# Fitting a nanobody to a NIPSNAP domain

An arginine on a β-strand brings a positive charge to the binding site on our target, a NIPSNAP domain-containing protein from Chloroflexota. Nearby helices add a mix of hydrophobic and polar side chains.

The target sequence: MAILHTRIFQAKPGQAGPLVEHFKVAIEQMKSHGMNWDTRISTDYYSGRSDRVKVEWVVEDLGDVDADVAKVMEIPEAAAFLGGWIEQLNNMINYSDADNWTIVE

The starting binder, a nanobody: QLQLVESGGGLVQAGGSMRLSCAASGYISPKIMGWHRQAPGKQRELVAKIFGDTISYDDSVKGRFTISRDNTKNTVYLQMNSLKVEDTAVYYCAAARPLDLGDPAYWGQGTQVTVSS

Predicted complex (target, then binder):
Amino acid sequence: MAILHTRIFQAKPGQAGPLVEHFKVAIEQMKSHGMNWDTRISTDYYSGRSDRVKVEWVVEDLGDVDADVAKVMEIPEAAAFLGGWIEQLNNMINYSDADNWTIVE
Amino acid sequence: QLQLVESGGGLVQAGGSMRLSCAASGYISPKIMGWHRQAPGKQRELVAKIFGDTISYDDSVKGRFTISRDNTKNTVYLQMNSLKVEDTAVYYCAAARPLDLGDPAYWGQGTQVTVSS
């Protein structure tokens, strides 16, 4: 049963656009190491808010997320990149939420 | 769901050394692993954290404490040297999901470290 794993980040003032680019950089870096994580990035549209960035991907099992990250962490360059990338992420956001949805069909 | 179990605490004389261990029930490498401590009457505070090869320490323990990990055993260690009475606290192993602002989602039960003068 496929699950849509969703992360919603509340960006600090002026940081929503930069946050989108920050995720694009991570996606490209992971592809250069052979990790092709199909990721959907979305922002607010006529919601009365403009400070959120949503990042989503599909997994068959929530344990797959941990296994995928563990595999990346075996690559020293990727592990160093993610460490720095996460520190910068934390400077750009106020909080994050996660949702999991069963995909019907 | 990640379970964390600390061991290695106890009583030690000032100037002595102690090694804490934290055994995890699952992968530690995808998590920001850390040690926190709580002295009586104080807020719980971060001591050290590790993610991959990225390590940081609270200034009060730099040069004295060393965090390390063994991903094949899913175990995190805290080597504590040159212990001071001020290091007396309950020490907790913690794990954070990388995308959660570094806020730990998983906590061990804690192990008491008592440093006597």
């Amino acid at each position: 049963m496929a699950i849509l794993h969703t992360r919603i980040f509340q960006a600090k003032p002026g940081q929503a656009g930069p946050l989108v680019e920050h995720f694009k950089v991570a996606i490209e870096q992971m592809k250069s190491h052979g990790m092709n994580w199909d990721t959907r990035i979305s922002t607010d549209y006529y919601s009365g808010r403009s400070d959120r960035v949503k990042v989503e991907w599909v997994v068959e099992d929530l344990g797959d997320v941990d296994a995928d990250v563990a595999k990346v962490m075996e690559i020293p360059e990727a592990a160093a990149f993610l460490g720095g990338w996460i520190e910068q992420l934390n400077n750009m956001i106020n909080y994050s939420d996660a949702d999991n949805w069963t995909i019907v069909e | 769901q990640l379970q964390l179990v600390e061991s290695g605490g106890g009583l030690v004389q000032a100037g002595g050394s102690m090694r804490l261990s934290c055994a995890a029930s699952g992968y530690i490498s995808p998590k920001i692993m850390g040690w926190h401590r709580q002295a009586p009457g104080k807020q719980r505070e971060l001591v050290a954290k590790i993610f991959g090869d990225t390590i940081s320490y609270d200034d009060s323990v730099k040069g004295r404490f060393t965090i390390s990990r063994d991903n094949t055993k899913n175990t995190v260690y805290l080597q504590m040297n040159s212990l001071k009475v001020e290091d007396t606290a309950v020490y907790y192993c913690a794990a954070a999901r990388p995308l959660d602002l570094g806020d730990p989602a998983y906590w061990g039960q804690g192990t008491q470290v008592t440093v006597s003068s």

Every structure and binding effect described here is a computational prediction, with no measurement behind it. Residues are numbered sequentially along each chain, without an antibody numbering scheme. Each variant edits the baseline, meaning the best binder so far.

## 1. Histidine in place of Leu101

Does this CDR3 edit strengthen or weaken the complex?

Result: It is predicted to do neither.

Leu101 rests against the target's Asn90, Ile93 and Tyr95. Histidine keeps the latter two contacts and hydrogen-bonds to the target's Asn94 backbone, while its own backbone bonds to Ser96. Elsewhere, binder Tyr27 loses target Ala70. The gains and losses may cancel, and the baseline stays.

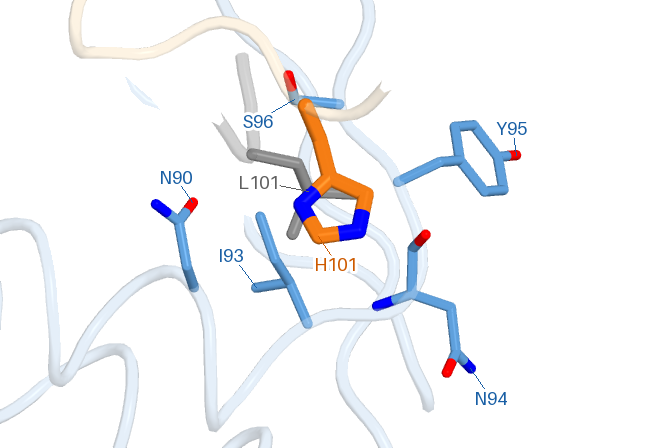
Histidine in place of Leu101, with the old side chain gray, the new one orange, and target residues including Asn90, Ile93 and Tyr95 blue. Throughout, dashed lines are the polar contacts of just the one model drawn; the text counts only contacts that most of the models share.

## 2. Leucine in place of Tyr27, glutamate in place of Asp100

Is this variant likely to gain or lose affinity?

Result: It is predicted to gain affinity, and becomes the baseline.

In CDR1, Tyr27 lies against the target's helical Asp66, Ala67 and Ala70, whereas leucine only grazes Ala70. In CDR3, glutamate gives up aspartate's salt bridge to target Arg7. These thinner contacts do not explain the gain.

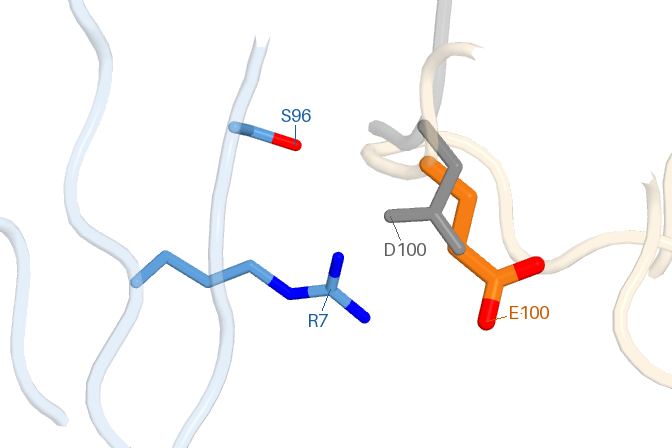
Glutamate in place of Asp100, beside target Arg7 and Ser96.

## 3. Aspartate in place of Glu100, histidine in place of Leu101

Do these edits damage the interface?

Result: No, predicted binding benefits, and both carry forward.

The shorter aspartate restores the salt bridge to target Arg7, while histidine hydrogen-bonds to target Asn90 and the Asn94 backbone. Either edit could be responsible. This design differs from variant 1 only at position 27, which suggests that Leu27 also helps.

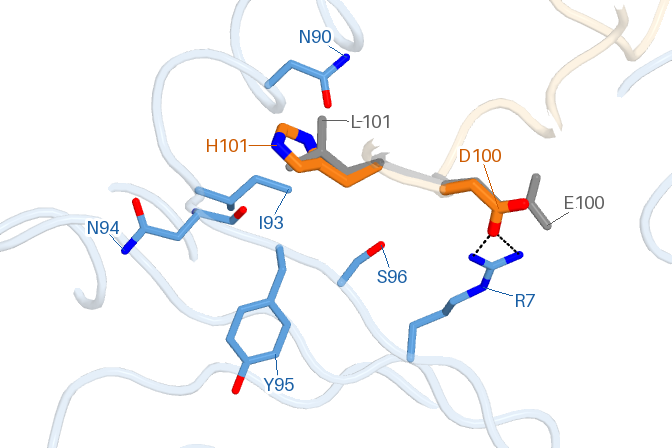
Aspartate in place of Glu100 and histidine in place of Leu101, with target Arg7, Asn90 and Asn94.

## 4. Threonine in place of Ile32

Does this CDR1 variant gain or lose affinity?

Result: It gains predicted affinity, so Thr32 stays.

Both side chains merely brush target Ile86, and the contact changes lie elsewhere. Binder Leu27 picks up target Asp66, and binder Arg97 settles against Arg7 and Ala98. Binder Pro98 loses target Ile86, while Leu99 loses its packing against Arg7 and Trp85. The smaller, more polar threonine may act indirectly by letting the loops resettle.

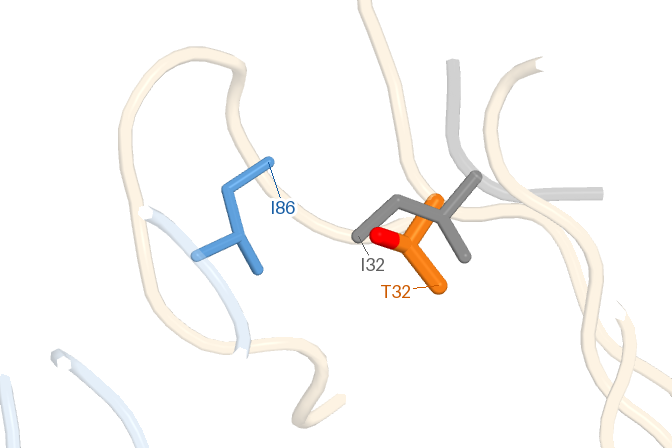
Threonine in place of Ile32, near target Ile86.

## 5. Isoleucine in place of Ser29, leucine in place of Pro30

Do these edits make the nanobody a weaker binder?

Result: Yes, it is predicted to be far weaker, and the baseline stands.

Pro30 nestles against the target helix at Asp66, Val69 and Ala70, while Ser29 skims Ala70 and Met73. The variant cannot be placed reliably. Losing proline's rigidity or adding bulk could disturb CDR1, but the two edits cannot be separated.

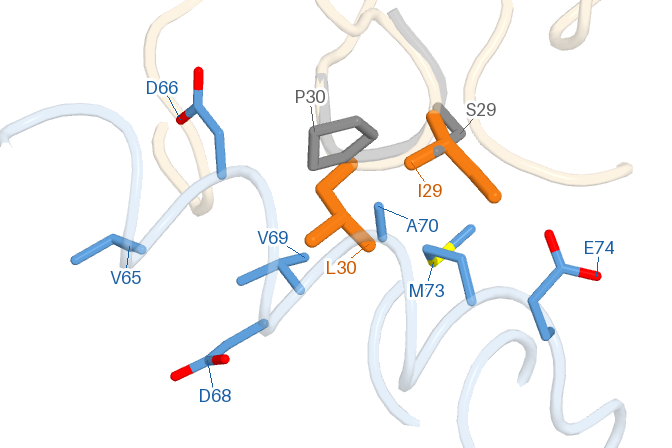
Isoleucine in place of Ser29 and leucine in place of Pro30, laid onto the earlier design's pose beside target Asp66, Val69, Ala70 and Met73.

## 6. Asparagine in place of His101

Does asparagine strengthen or weaken the complex?

Result: It strengthens the modelled complex and joins the baseline.

In the preceding baseline, His101 touches target Leu89, Asn90 and Ile93 but no longer makes hydrogen bonds. Asparagine keeps those neighbours and bonds to Asn90, so its compact amide seems to suit this partly polar spot. Binder Leu27 also gains target Ala67, and Leu99 regains target Trp85.

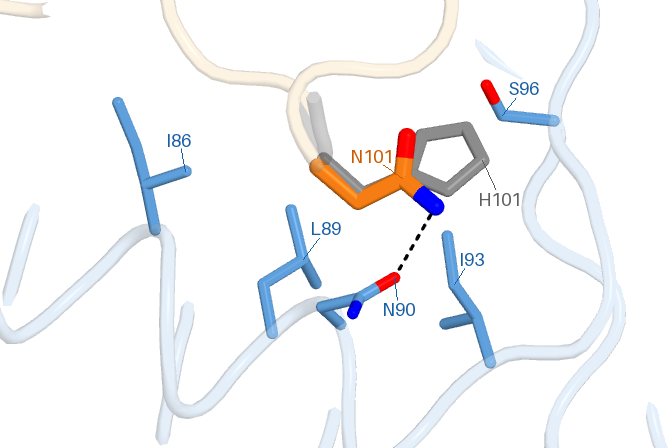
Asparagine in place of His101, with target Leu89, Asn90 and Ile93.

## 7. Methionine in place of Pro30, glutamine in place of Pro98

Does this pair harm the interface?

Result: Yes, predicted binding suffers badly, and neither edit is kept.

Both prolines touch target Val69, and the Pro98 backbone hydrogen-bonds to target Arg7. No dependable bound structure emerges for the variant. Proline restricts backbone motion, so these edits may loosen loops that need to hold their shape.

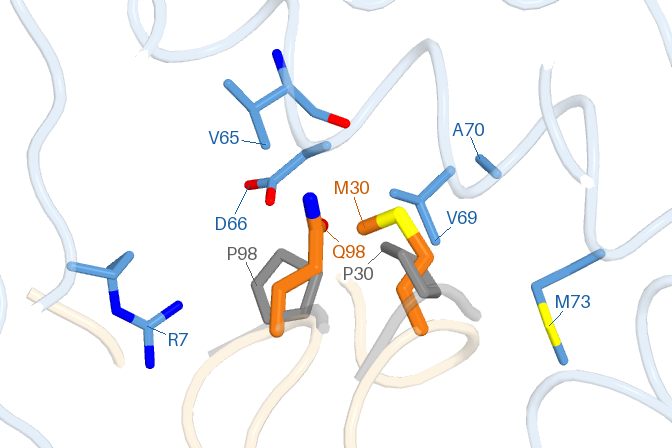
Methionine in place of Pro30 and glutamine in place of Pro98, with target Arg7, Asp66 and Val69.

## 8. Glycine in place of Lys31, phenylalanine in place of Leu99

Does affinity rise or fall with these edits?

Result: Computed affinity falls sharply, so the baseline holds.

Lys31 forms a salt bridge with target Asp66. Leu99 sits among the target's hydrophobic Trp37, Val69 and Trp85. Glycine removes the charge and phenylalanine may crowd that patch, but the variant's position is too uncertain to say which matters.

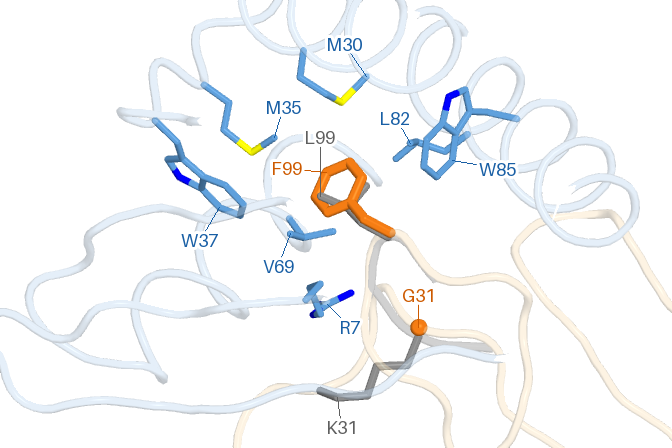
Glycine in place of Lys31 and phenylalanine in place of Leu99, with target Trp37, Val69 and Trp85.

## 9. Phenylalanine in place of Pro98

Is the nanobody a weaker binder with this edit?

Result: Yes, much weaker in the prediction, so Pro98 stays.

Phenylalanine keeps the backbone bond to target Arg7 and the Val69 contact, and also reaches Ile86. However, the binder shifts, with Leu27 losing target Ala67 and Pro30 losing Ala70. Accommodating the large ring appears to cost CDR1 some of its fit.

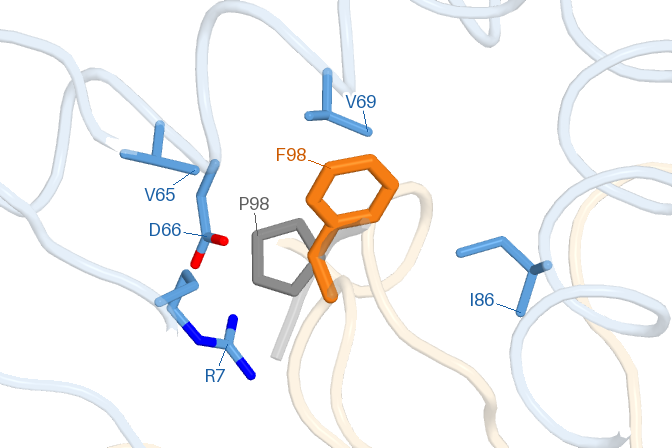
Phenylalanine in place of Pro98, with target Arg7, Val69 and Ile86.

## 10. Phenylalanine in place of Leu27, lysine in place of Asn101

Do these edits strengthen or weaken the complex?

Result: They are predicted to weaken it, and are set aside.

Phenylalanine adds contact with target Ala70. Lysine stays beside target Asn90 and Ile93 but loses Leu89 and the Asn90 hydrogen bond. Although the backbone of binder Gly102 now bonds to Asn90, that may be a poor substitute. Either edit could contribute to the loss.

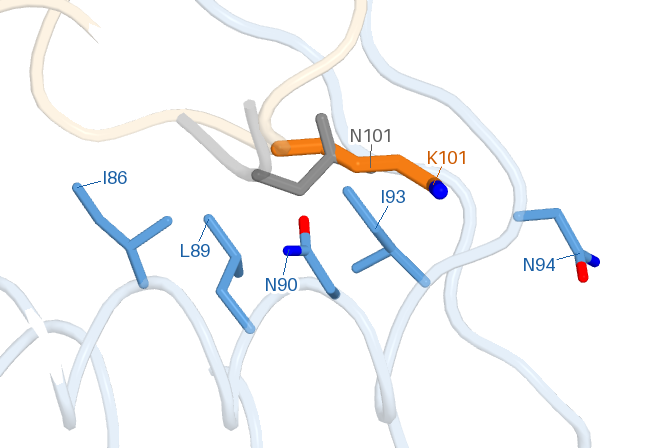
Lysine in place of Asn101, with target Leu89, Asn90 and Ile93.

## 11. Phenylalanine in place of Asp100

Should we expect this variant to gain or lose affinity?

Result: A large loss is expected, so Asp100 remains.

Aspartate makes a salt bridge to target Arg7 and a hydrogen bond to Ser96. Phenylalanine trades these for a hydrophobic cluster on the target that includes Phe9, Phe23, Trp37, Trp57 and Trp85. Even that much packing apparently cannot make up for taking away Arg7's charged partner.

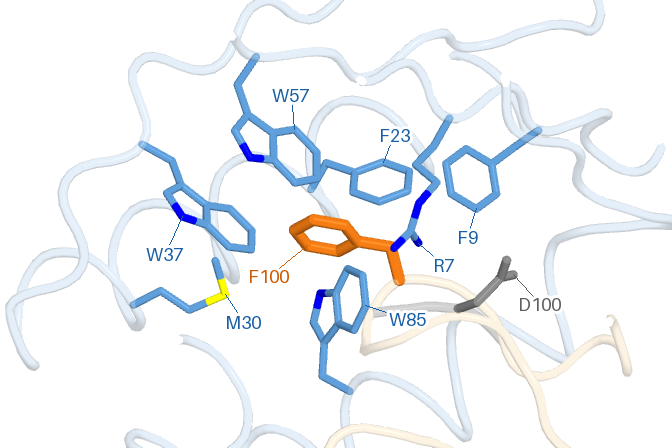
Phenylalanine in place of Asp100, with target Arg7, Phe9, Phe23, Trp37, Trp57 and Trp85.

## 12. Threonine in place of Gly52

Does this CDR2 edit damage the interface?

Result: Yes, modelled binding suffers greatly, and Gly52 is retained.

Either residue makes only glancing contact with target Met73, though binder Leu99 loses target Trp85 in the variant. The contacts hardly explain so large an effect. Glycine may permit a backbone shape that branched threonine resists.

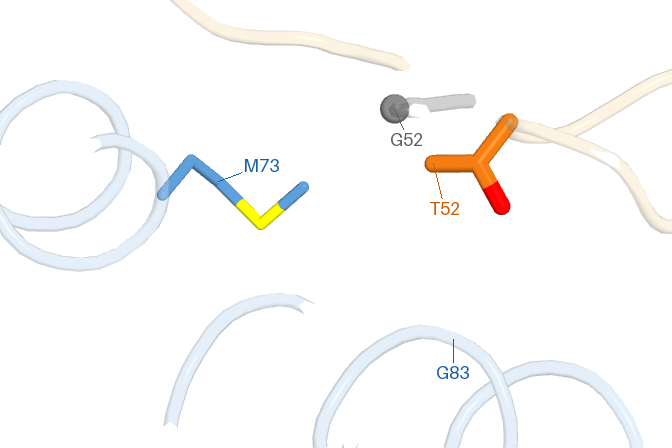
Threonine in place of Gly52, near target Met73 and Gly83.

## 13. Phenylalanine in place of Pro30, valine in place of Asn101

Does this variant gain or lose affinity?

Result: It loses a great deal of predicted affinity, leaving the baseline unchanged.

No trustworthy placement is found. Phenylalanine may be too large for proline's seat against target Asp66, Val69 and Ala70, and valine's side chain cannot hydrogen-bond to target Asn90. Their separate costs are unknown.

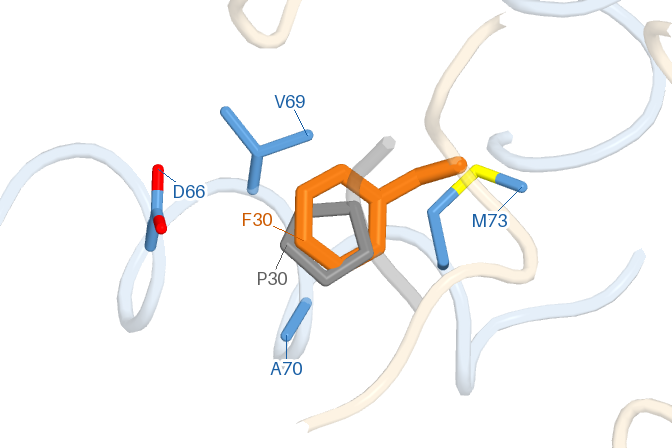
Phenylalanine in place of Pro30, with target Asp66, Val69, Ala70 and Met73.

## 14. Aspartate in place of Ser29

Does aspartate make this a weaker binder?

Result: Yes, it is computed to be far weaker, so Ser29 stays.

Serine only lightly touches target Ala70 and Met73, yet the variant has no convincing bound arrangement. Together with variant 5, this suggests that the position needs something small and neutral, perhaps to maintain the shape of CDR1.

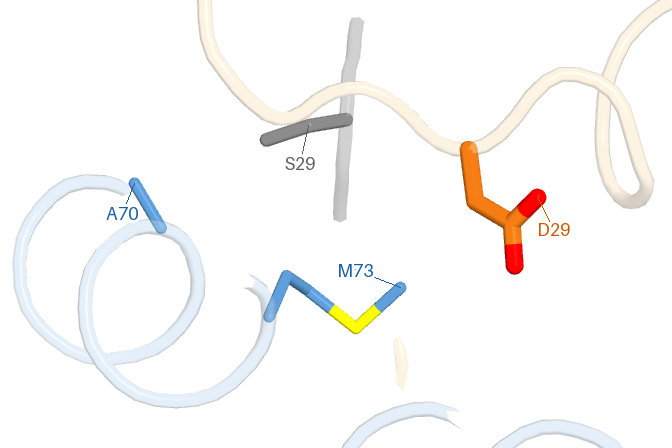
Aspartate in place of Ser29, near target Ala70 and Met73.

## 15. Leucine in place of Asn101

Does leucine strengthen or weaken the complex here?

Result: It greatly weakens the predicted complex, and Asn101 is kept.

Leucine touches target Asn90, Ile93 and Tyr95, as it does in the starting design, but gives up Leu89 and the Asn90 hydrogen bond. Binder Leu27 also loses target Ala67. Leucine and asparagine are similar in size, so the polar amide probably makes the difference.

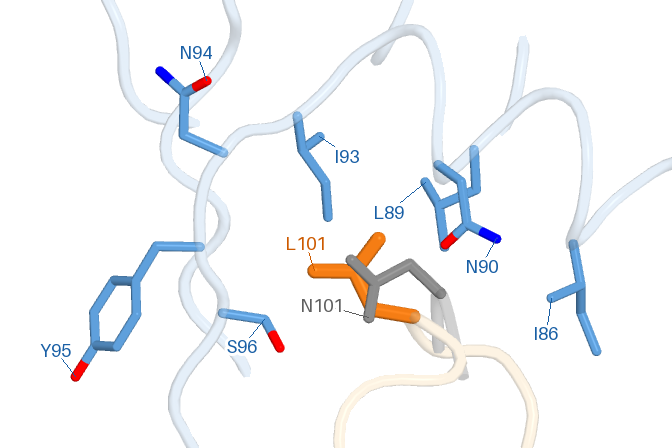
Leucine in place of Asn101, with target Leu89, Asn90, Ile93 and Tyr95.

## 16. Alanine in place of Pro30, lysine in place of Asn101

Is this pair likely to raise or lower affinity?

Result: It is predicted to lower affinity steeply, and neither edit is adopted.

Alanine keeps target Asp66 and Val69 but loses Ala70. Lysine hydrogen-bonds to the target backbone at Asn90 and Ile93, yet brings its positive charge close to target Lys12. The binder shifts, and Leu27 loses its hold on the helix. Charge repulsion and a looser CDR1 are both plausible causes.

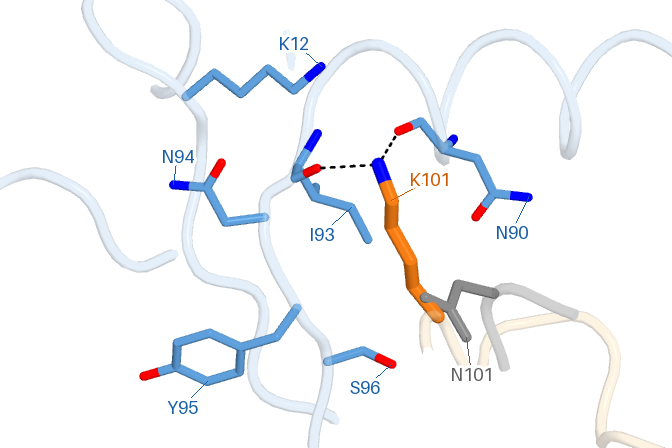
Lysine in place of Asn101, with the old binder laid onto the new pose near target Lys12, Asn90 and Ile93.

## What this target wants

The best design overall is variant 6: QLQLVESGGGLVQAGGSMRLSCAASGLISPKTMGWHRQAPGKQRELVAKIFGDTISYDDSVKGRFTISRDNTKNTVYLQMNSLKVEDTAVYYCAAARPLDNGDPAYWGQGTQVTVSS

It carries leucine in place of Tyr27, threonine in place of Ile32 and asparagine in place of Leu101. Its interface is modelled with confidence, and its predicted binding is far better than the starting design's.

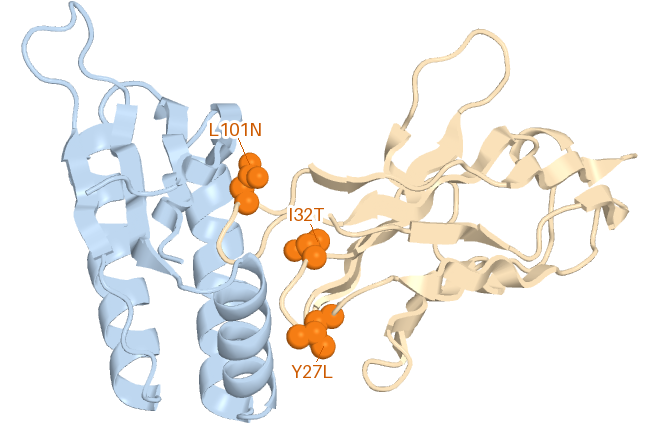
The whole final complex, with the target pale blue, the binder pale orange and the side chains that differ from the start as orange spheres.

In CDR3, the predictions favor Asp100 paired with target Arg7, and a small amide at position 101 bonding to target Asn90. Binder Pro98 and Leu99 hold Arg7 through their backbones while offering hydrophobic side chains to target Val69 and, for Leu99, Trp37 and Trp85. Binder Arg97 adds a salt bridge to target Asp97.

Along the target's helices, the favored binder has leucine at 27, a compact proline at 30 and a positive Lys31 facing target Asp66, with Thr32 apparently helping indirectly. Its Phe51, never varied, covers target Met73, Leu82, Gly83 and Ile86.

The predictions argue against replacing either proline, enlarging Ser29 or Gly52, or putting leucine or lysine at 101, although the evidence on Pro30 and lysine comes only from paired edits. They favor keeping well-placed polar partners over exchanging them for extra hydrophobic contact.